# Single-residue edits to a minibinder against a bacterial thioesterase superfamily protein

The target was a bacterial thioesterase superfamily protein.

Target sequence: MKTESERFEIRIEVQSADIDMQNHVNNVVYLQWVQDVATAHWSAIAPQEDQEKLVWVVRRHEIDYKRPALRDDTILARTWIGKASRFAFDRHTEIVRALDGKTLAVARTVWCPVDRNSGRPTEVSHEIRSLFSVIE

Starting binder sequence: SGWTIEEYAIVKRWKNDKNKKMVDLKIKLKKKGAKPKTVEVTMSKKQFKKFRKINPDKPYTDLDNQ

The predicted pose of the binder on its target:
């Protein structure tokens, strides 16, 4: 089902600072994880020239919290790009507990590519679209 | 975001439950004006080949190949 785009995954250890008074990971931290995997993905696969030319700006986060992340959990954050237009790229992220494989949250983030120098939305090359395996 | 790869380590090569070849990495990222951070990444062997092709000059350590 999620075979249209290649998945990128990072592993995150829950930190003590992430835990709220209910002994659960604070919901805001899940968005930090969404951003972390997106940052790592871009940094790992984008050519250096494109990393220097482009800035990615978030337009929207949607997140569904399914289960609490707990102290000492190891988190797998998996991400891929789905549908993409000229200036809107849907990034999907799954937050999963490594121990039991259960989904803790799912997110959709709309990213806009911006030219670093002009500050205006810009199109990305077919090469970048191919690297992300985007759906047109 | 301005984060770039400084170096990486190959931590482990393994096969998942579907017999697909996987590679675990620790990637050290740097950004001007920020403390470096390390991310732990799992990718397929196919993804890792692409990663090395895009990052041919990045220093690395192979911790799995003792």
């Amino acid at each position: 089902m999620k075979t249209e785009s290649e998945r990128f995954e990072i592993r995150i250890e829950v930190q003590s600072a992430d835990i709220d008074m209910q002994n659960h990971v604070n919901n805001v931290v899940y968005l930090q994880w969404v951003q972390d995997v997106a940052t790592a993905h871009w940094s790992a696969i984008a050519p250096q020239e494109d990393q220097e030319k482009l800035v990615w700006v978030v337009r929207r986060h949607e997140i569904d919290y399914k289960r609490p992340a707990l102290r000492d959990d190891t988190i797998l954050a998996r991400t891929w790009i789905g549908k993409a237009s000229r200036f809107a790229f849907d990034r999907h992220t799954e937050i999963v507990r490594a121990l039991d494989g259960k989904t803790l949250a799912v997110a959709r983030t709309v990213w806009c590519p911006v030219d670093r120098n002009s500050g205006r939305p810009t199109e990305v090359s077919h090469e970048i679209r191919s690297l992300f395996s985007v759906i047109e | 975001s301005g984060w770039t790869i400084e170096e990486y380590a190959i931590v482990k090569r393994w096969k998942n439950d579907k017999n697909k070849k996987m590679v675990d990495l620790k990637i050290k990222l740097k950004k001007k004006g920020a403390k470096p951070k390390t991310v732990e990444v799992t990718m397929s062997k196919k993804q890792f080949k692409k990663f090395r092709k895009i990052n041919p000059d990045k220093p690395y350590t192979d911790l799995d190949n003792q």

All binding outcomes were computed from predicted structures, and nothing was measured.

## Design 1: phenylalanine 51 to methionine

Changing phenylalanine 51 to methionine, in the binder's helix, greatly increased predicted affinity over the starting sequence. Both side chains rested against target Ala44. Elsewhere, binder Ile5 reached target Ala44, binder Lys20 formed a salt bridge with target Glu6, and binder Thr42 settled against target Glu9, while binder Gln47 lost its contacts with target Glu6 and Arg7. Flexible methionine may have fitted against the target helix more easily than a rigid ring, letting the interface readjust. This became the working design.

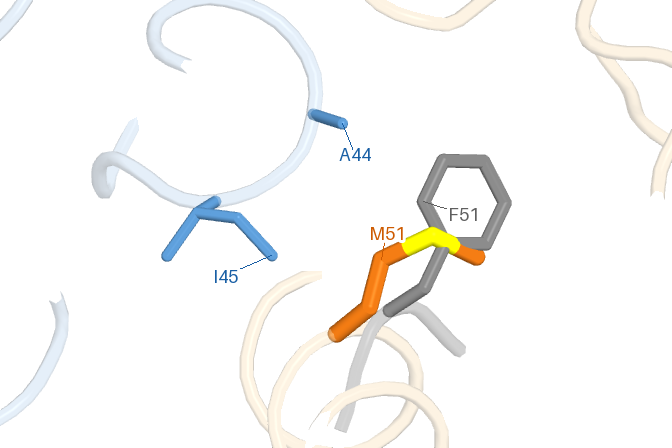
Phenylalanine 51 to methionine, with the old binder side chain in gray, the new one in orange, and target Ala44 and Ile45 in blue. The close-ups each come from a single predicted structure, whose polar contacts are dashed; the text goes by what most predictions agree on, which may be fewer bonds.

## Design 2: methionine 43 to phenylalanine

The edit of methionine 43 to phenylalanine, in the binder's third strand, was predicted to be strongly deleterious. Binder Met43 had lain against target Phe8, but the edited binder could not be placed reliably on the target. Both residues are hydrophobic, so the likelier problem was the shape of the broad, stiff ring. The working design kept Met43.

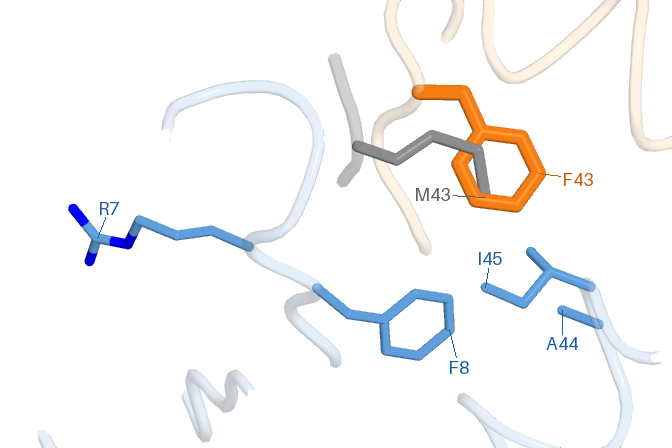
Methionine 43 to phenylalanine, shown with target Arg7, Phe8, Ala44 and Ile45.

## Design 3: threonine 42 to glycine

Predicted affinity decreased sharply on changing threonine 42 to glycine in the same strand. Binder Thr42 had made a backbone-to-backbone hydrogen bond with target Glu9 and also packed against it, whereas glycine yielded no dependable complex. Threonine favors an extended strand and glycine is very flexible, so the edit probably loosened the backbone pairing as well as removing a side chain. It was not carried forward.

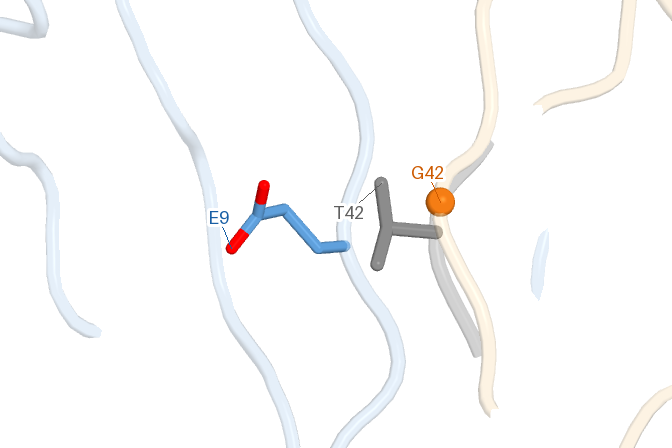
Threonine 42 to glycine, beside target Glu9.

## Design 4: tryptophan 3 to isoleucine

In the loop at the binder's N-terminus, tryptophan 3 to isoleucine was computed to be highly unfavorable. Old and new residues alike touched target Thr39 and hydrogen-bonded through their backbone to target Ser43, so the contacts did not explain the loss. The large indole ring may have covered more surface or better supported the loop. Trp3 stayed in the binder.

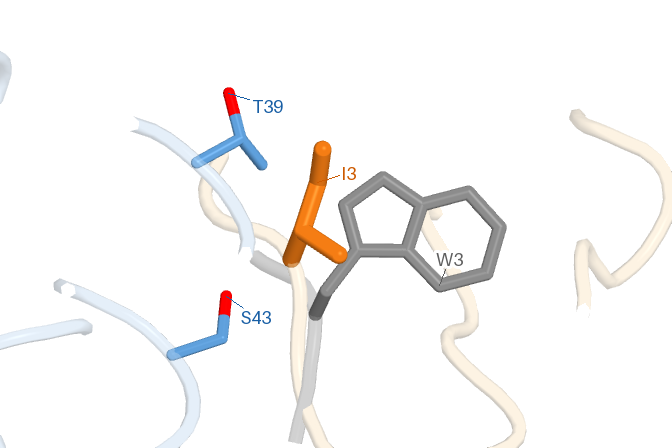
Tryptophan 3 to isoleucine, with target Thr39 and Ser43.

## Design 5: glutamine 47 to leucine

Glutamine 47 to leucine, in the binder's helix, was predicted to be strongly beneficial. The side chain sat against target Ile45 both before and after the edit. With the partner unchanged, the gain plausibly came from chemistry: leucine offers isoleucine a purely hydrocarbon surface, whereas burying a glutamine amide costs it favorable interactions with water. Leu47 joined Met51 in the working design.

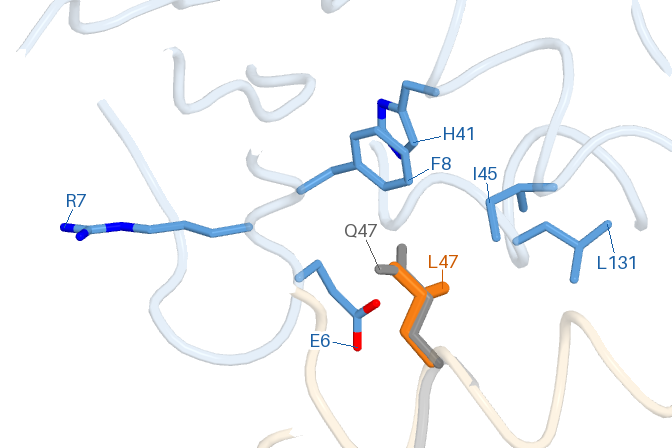
Glutamine 47 to leucine, among target Glu6, Arg7, Phe8, His41, Ile45 and Leu131.

## Design 6: serine 44 to aspartate

Changing serine 44 to aspartate, in the binder's third strand, was predicted to be neutral. Binder Ser44 had hydrogen-bonded to the backbone of target Ser5, and aspartate bonded to that of target Arg7 instead. Binder Val39 and Leu47 also gained contacts with target Ile10 and Phe8, respectively, without a net benefit. Either short polar residue seemed able to find a backbone partner here, and the working design retained serine.

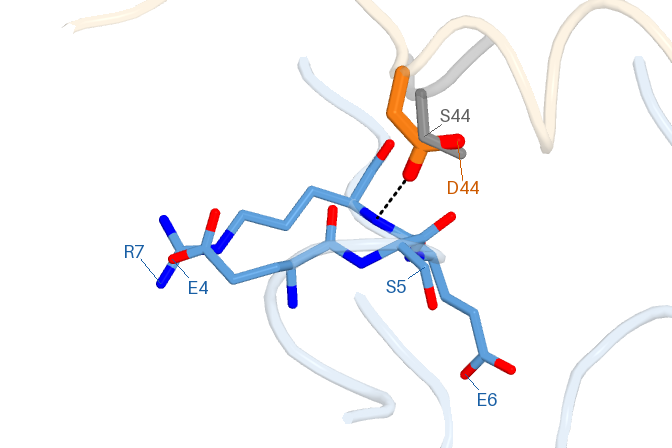
Serine 44 to aspartate, near target Glu4, Ser5, Glu6 and Arg7.

## Design 7: methionine 51 to tyrosine

Predicted affinity decreased greatly with methionine 51 to tyrosine in the binder's helix. In the working design, Met51 nestled against target Ala44 and Ile45, but tyrosine left the arrangement of the two chains uncertain. Phenylalanine had also fared much worse than methionine, suggesting that this spot accommodated a slender, flexible chain better than an aromatic ring. Methionine was kept.

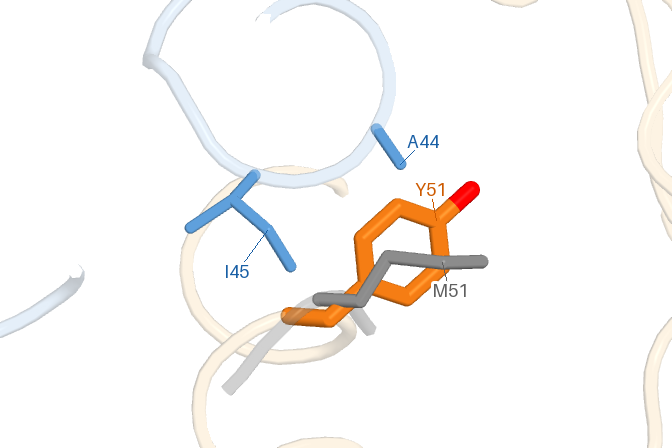
Methionine 51 to tyrosine, with target Ala44 and Ile45.

## Design 8: glutamate 40 to valine

On the binder's third strand, glutamate 40 to valine was computed to be strongly unfavorable. Valine preserved the backbone pairing with target Arg11 and added packing against it. Binder Ile5, Lys37 and Ser44 gained contacts with target Ser43, Asp36 and Glu6, respectively, while packing was lost between binder Thr42 and target Glu9 and between binder Met51 and target Ile45.

Removing a negative charge beside the arginine may have mattered. The glutamate had formed a salt bridge with it in the starting complex, although that bridge was absent from the working design, so this reading was tentative. The edit was dropped.

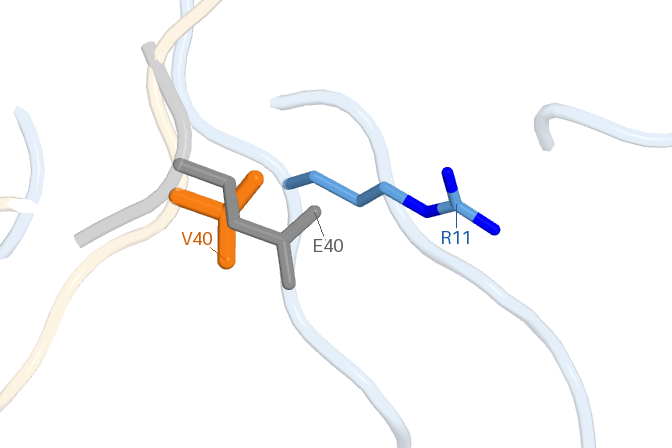
Glutamate 40 to valine, beside target Arg11.

## Design 9: leucine 47 to histidine

The edit of leucine 47 to histidine, in the binder's helix, was predicted to be severely deleterious. Leucine had leaned on target Ile45, while histidine gave no trustworthy model of the complex. Together with the poorer showing of glutamine, this pointed to a preference for a nonpolar side chain against the target's isoleucine. Leu47 remained in the working design.

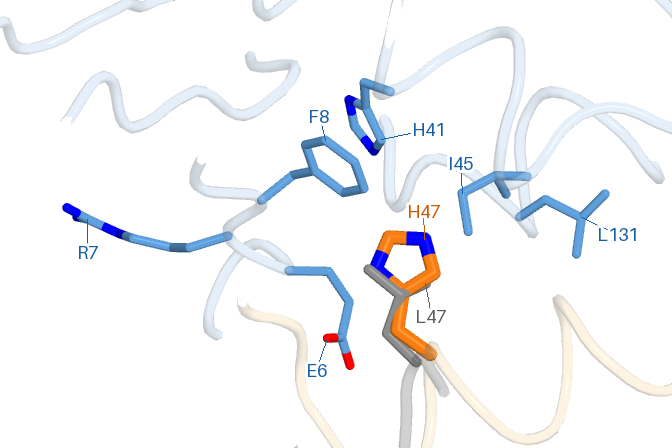
Leucine 47 to histidine, shown with target Glu6, Arg7, Phe8, His41, Ile45 and Leu131.

## Design 10: glutamate 40 to tyrosine

Changing glutamate 40 to tyrosine in the binder's third strand caused a large decrease in predicted affinity. The backbone hydrogen bond with target Arg11 persisted, and no change in contacts accounted for the result. Valine and tyrosine differ widely in size and both suit strands, so their shared lack of a negative charge near the arginine was a reasonable explanation. Glutamate was retained.

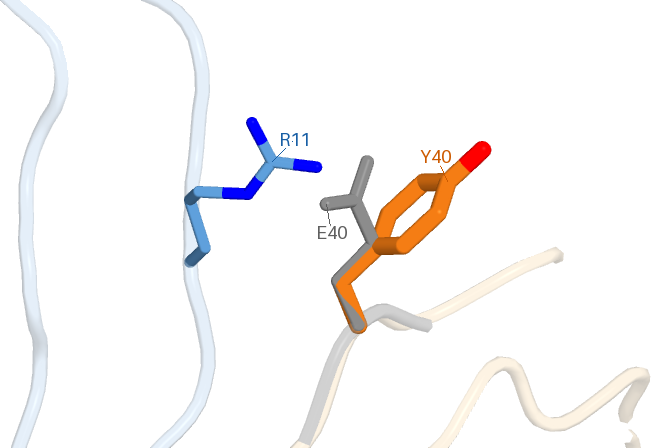
Glutamate 40 to tyrosine, next to target Arg11.

## Design 11: isoleucine 54 to methionine

Isoleucine 54 to methionine, at the end of the binder's helix, was computed to be unfavorable. Isoleucine had touched target Pro47 and Leu131. Methionine kept both partners, reached target Ile45 and Ala46, and hydrogen-bonded through its backbone to target Gln48.

Farther away, binder Ile5 moved from target Ala44 to Ser43, and binder Leu29 and Lys37 gained contacts with target Ala40 and Asp36, respectively. However, binder Thr42 lost both its backbone bond and its packing with target Glu9. The longer side chain may have shifted the binder at the expense of strand pairing, and the edit was not adopted.

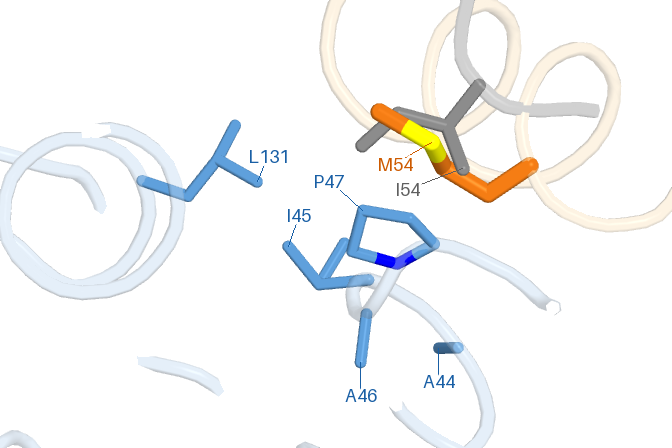
Isoleucine 54 to methionine, among target Ala44, Ile45, Ala46, Pro47 and Leu131.

## Design 12: threonine 4 to histidine

Predicted affinity was essentially unchanged by threonine 4 to histidine in the binder's first strand. Each residue only grazed target Gln51, so the position probably lay too far toward the rim of the interface for the difference to count. The working design kept Thr4.

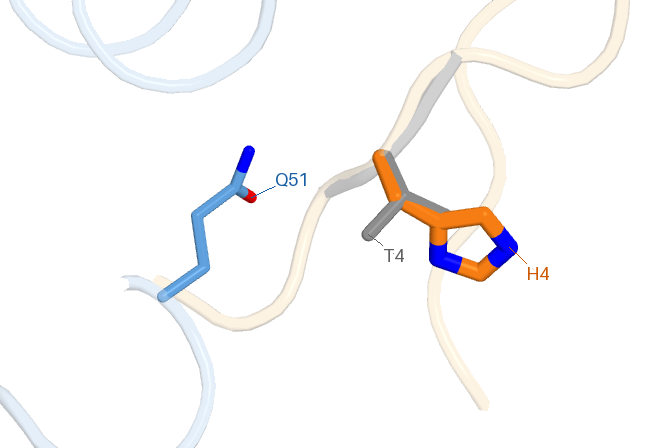
Threonine 4 to histidine, near target Gln51.

## Design 13: leucine 29 to histidine

In the binder's second strand, leucine 29 to histidine was predicted to be deleterious. Packing against target Ser43 gave way to a hydrogen bond with the same residue. Binder Ile5 and Val39 picked up contacts with target Ser43 and Ile10, respectively, but binder Trp3 lost its backbone bond to target Ser43, and binder Lys50 came away from target Leu131. The histidine apparently traded one hydrogen bond for another while giving up nonpolar contact. The edit was set aside.

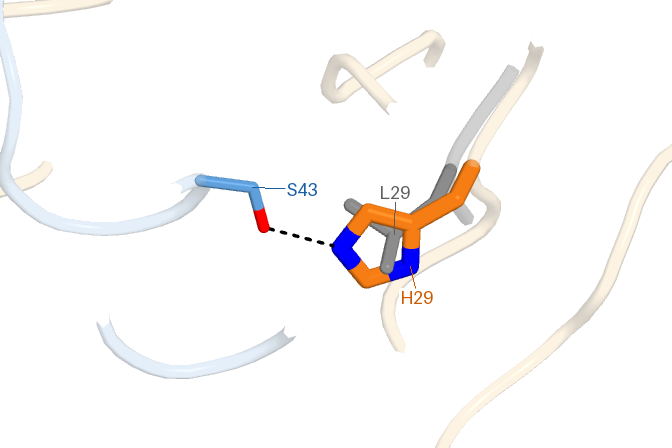
Leucine 29 to histidine, beside target Ser43.

## Design 14: leucine 29 to phenylalanine

At the same binder position, leucine 29 to phenylalanine was predicted to be beneficial. Where leucine had met only target Ser43, the ring spanned target Ala40, Ser43 and Ala44. Binder Val39 also gained contact with target Ile10, although binder Trp3 no longer touched target Thr39. Small side chains leave this face of the target helix fairly open, which likely suited a broad, flat ring. Phe29 was carried into the working design.

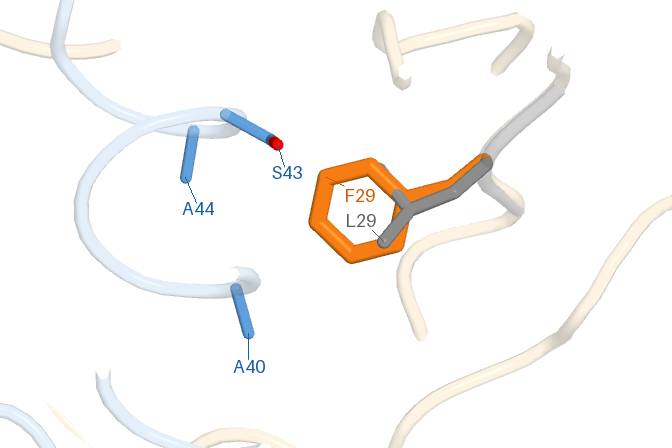
Leucine 29 to phenylalanine, with target Ala40, Ser43 and Ala44.

## Design 15: isoleucine 5 to valine

Isoleucine 5 to valine, in the binder's first strand, was computed to be neutral. Isoleucine had rested on target Ala44, whereas the shorter valine merely brushed target Ser43 and Ala44. Binder Met51 also lost contact with that alanine. These losses may have been tolerated because binder Phe29 covered the same patch. The working design retained Ile5.

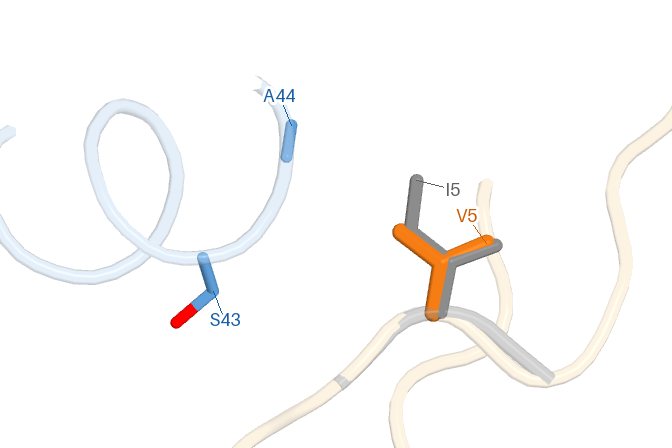
Isoleucine 5 to valine, near target Ser43 and Ala44.

## Design 16: isoleucine 54 to leucine

Changing isoleucine 54 to leucine in the binder's helix left predicted affinity about where it was. Both isomers lay against target Pro47 and Leu131, which suggested that branching mattered little when size and hydrophobicity were conserved. The edit was not carried forward.

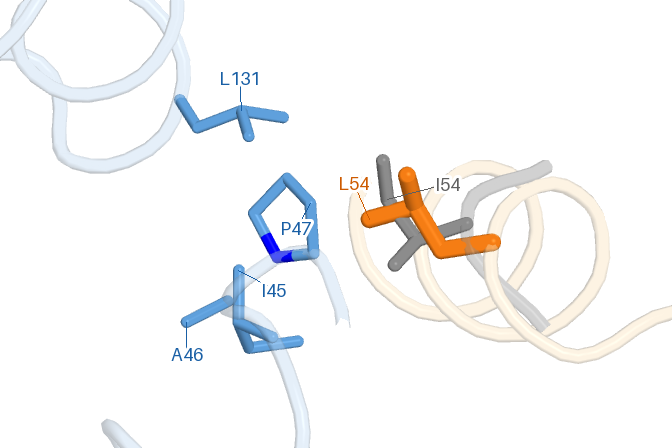
Isoleucine 54 to leucine, with target Ile45, Ala46, Pro47 and Leu131.

## Design 17: isoleucine 54 to serine

Predicted affinity increased with isoleucine 54 to serine at the same binder position. Serine gave up the packing against target Pro47 and Leu131 and hydrogen-bonded to the backbone of target Ile45. New hydrogen bonds also linked binder Asn16 to target Glu4, and binder Lys50 to target Ser133 and the backbone of target Leu131.

Target Ile45 lies at the end of a helix, where backbone carbonyls often lack partners and can accept a bond from a small hydroxyl-bearing residue. That opportunity, perhaps with reduced bulk, could explain why serine surpassed isoleucine when leucine only matched it and methionine fell short. Ser54 entered the working design.

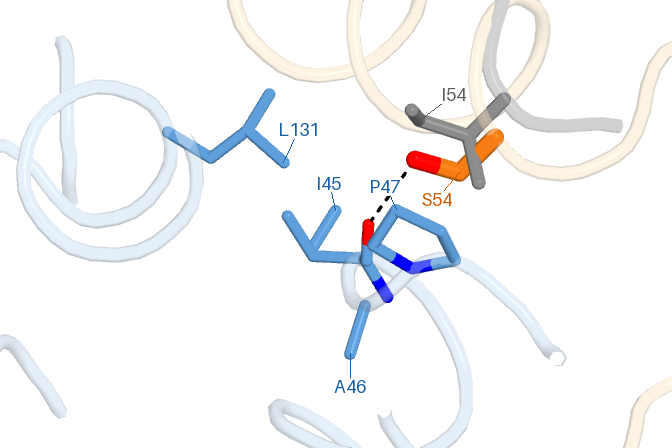
Isoleucine 54 to serine, shown with target Ile45, Ala46, Pro47 and Leu131.

## Design 18: phenylalanine 29 to tyrosine

The edit of phenylalanine 29 to tyrosine, in the binder's second strand, was predicted to be neutral. Tyrosine still covered target Ala40 and Ser43 and added a hydrogen bond to the backbone of that alanine, but it lost contact with target Ala44. The changes appeared to offset each other, consistent with the six-membered ring being the useful feature. Phenylalanine was kept.

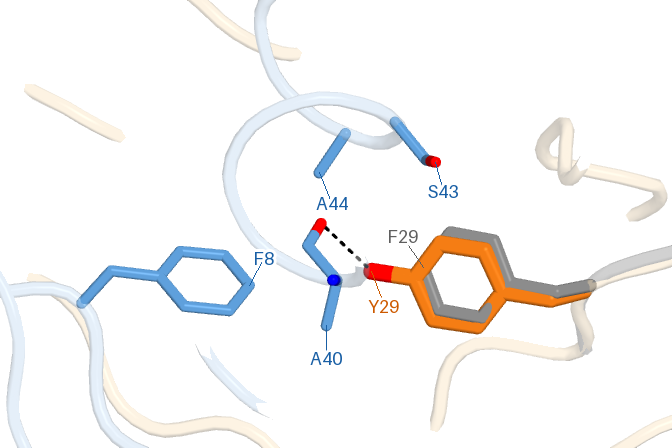
Phenylalanine 29 to tyrosine, among target Phe8, Ala40, Ser43 and Ala44.

## The resulting binder

The best design overall was design 17, which combined leucine 29 to phenylalanine, glutamine 47 to leucine, phenylalanine 51 to methionine and isoleucine 54 to serine. Its predicted affinity was far higher than that of the starting binder, and its interface was modelled with confidence.

Final binder sequence: SGWTIEEYAIVKRWKNDKNKKMVDLKIKFKKKGAKPKTVEVTMSKKLFKKMRKSNPDKPYTDLDNQ

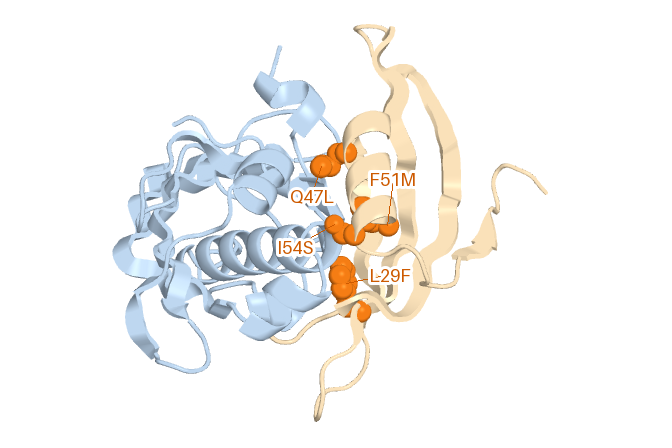
The whole final complex, with the target in pale blue, the binder in pale orange and the side chains that differ from the start as orange spheres.

## What this target wants from a binder

The predictions favored a binder strand paired with the target's strand, through backbone bonds from binder Glu40 to target Arg11 and from binder Thr42 to target Glu9. Glutamate was preferred at binder position 40, possibly for its charge, and strand-forming threonine at 42. Alongside them, binder Val39 met target Ile10, and binder Val41 and Met43 met target Phe8.

Against the target helix, the predictions favored nonpolar side chains of particular shapes: leucine at binder position 47 for target Ile45, flexible methionine at 51 for target Ala44 and Ile45, and phenylalanine or tyrosine at 29 for the open patch around target Ala40 and Ser43. At binder position 54, they preferred a small hydrogen-bond donor that could reach the backbone at the end of that helix. Tryptophan was much preferred to isoleucine at binder position 3, for unclear reasons, while positions 4, 5 and 44 tolerated the edits tried.

On the same predicted basis, the binder features to avoid were aromatic rings at 43 and 51, glycine at 42, polar residues at 47, histidine at 29, valine or tyrosine at 40, and methionine at 54, whose added contacts came with a loss of strand pairing.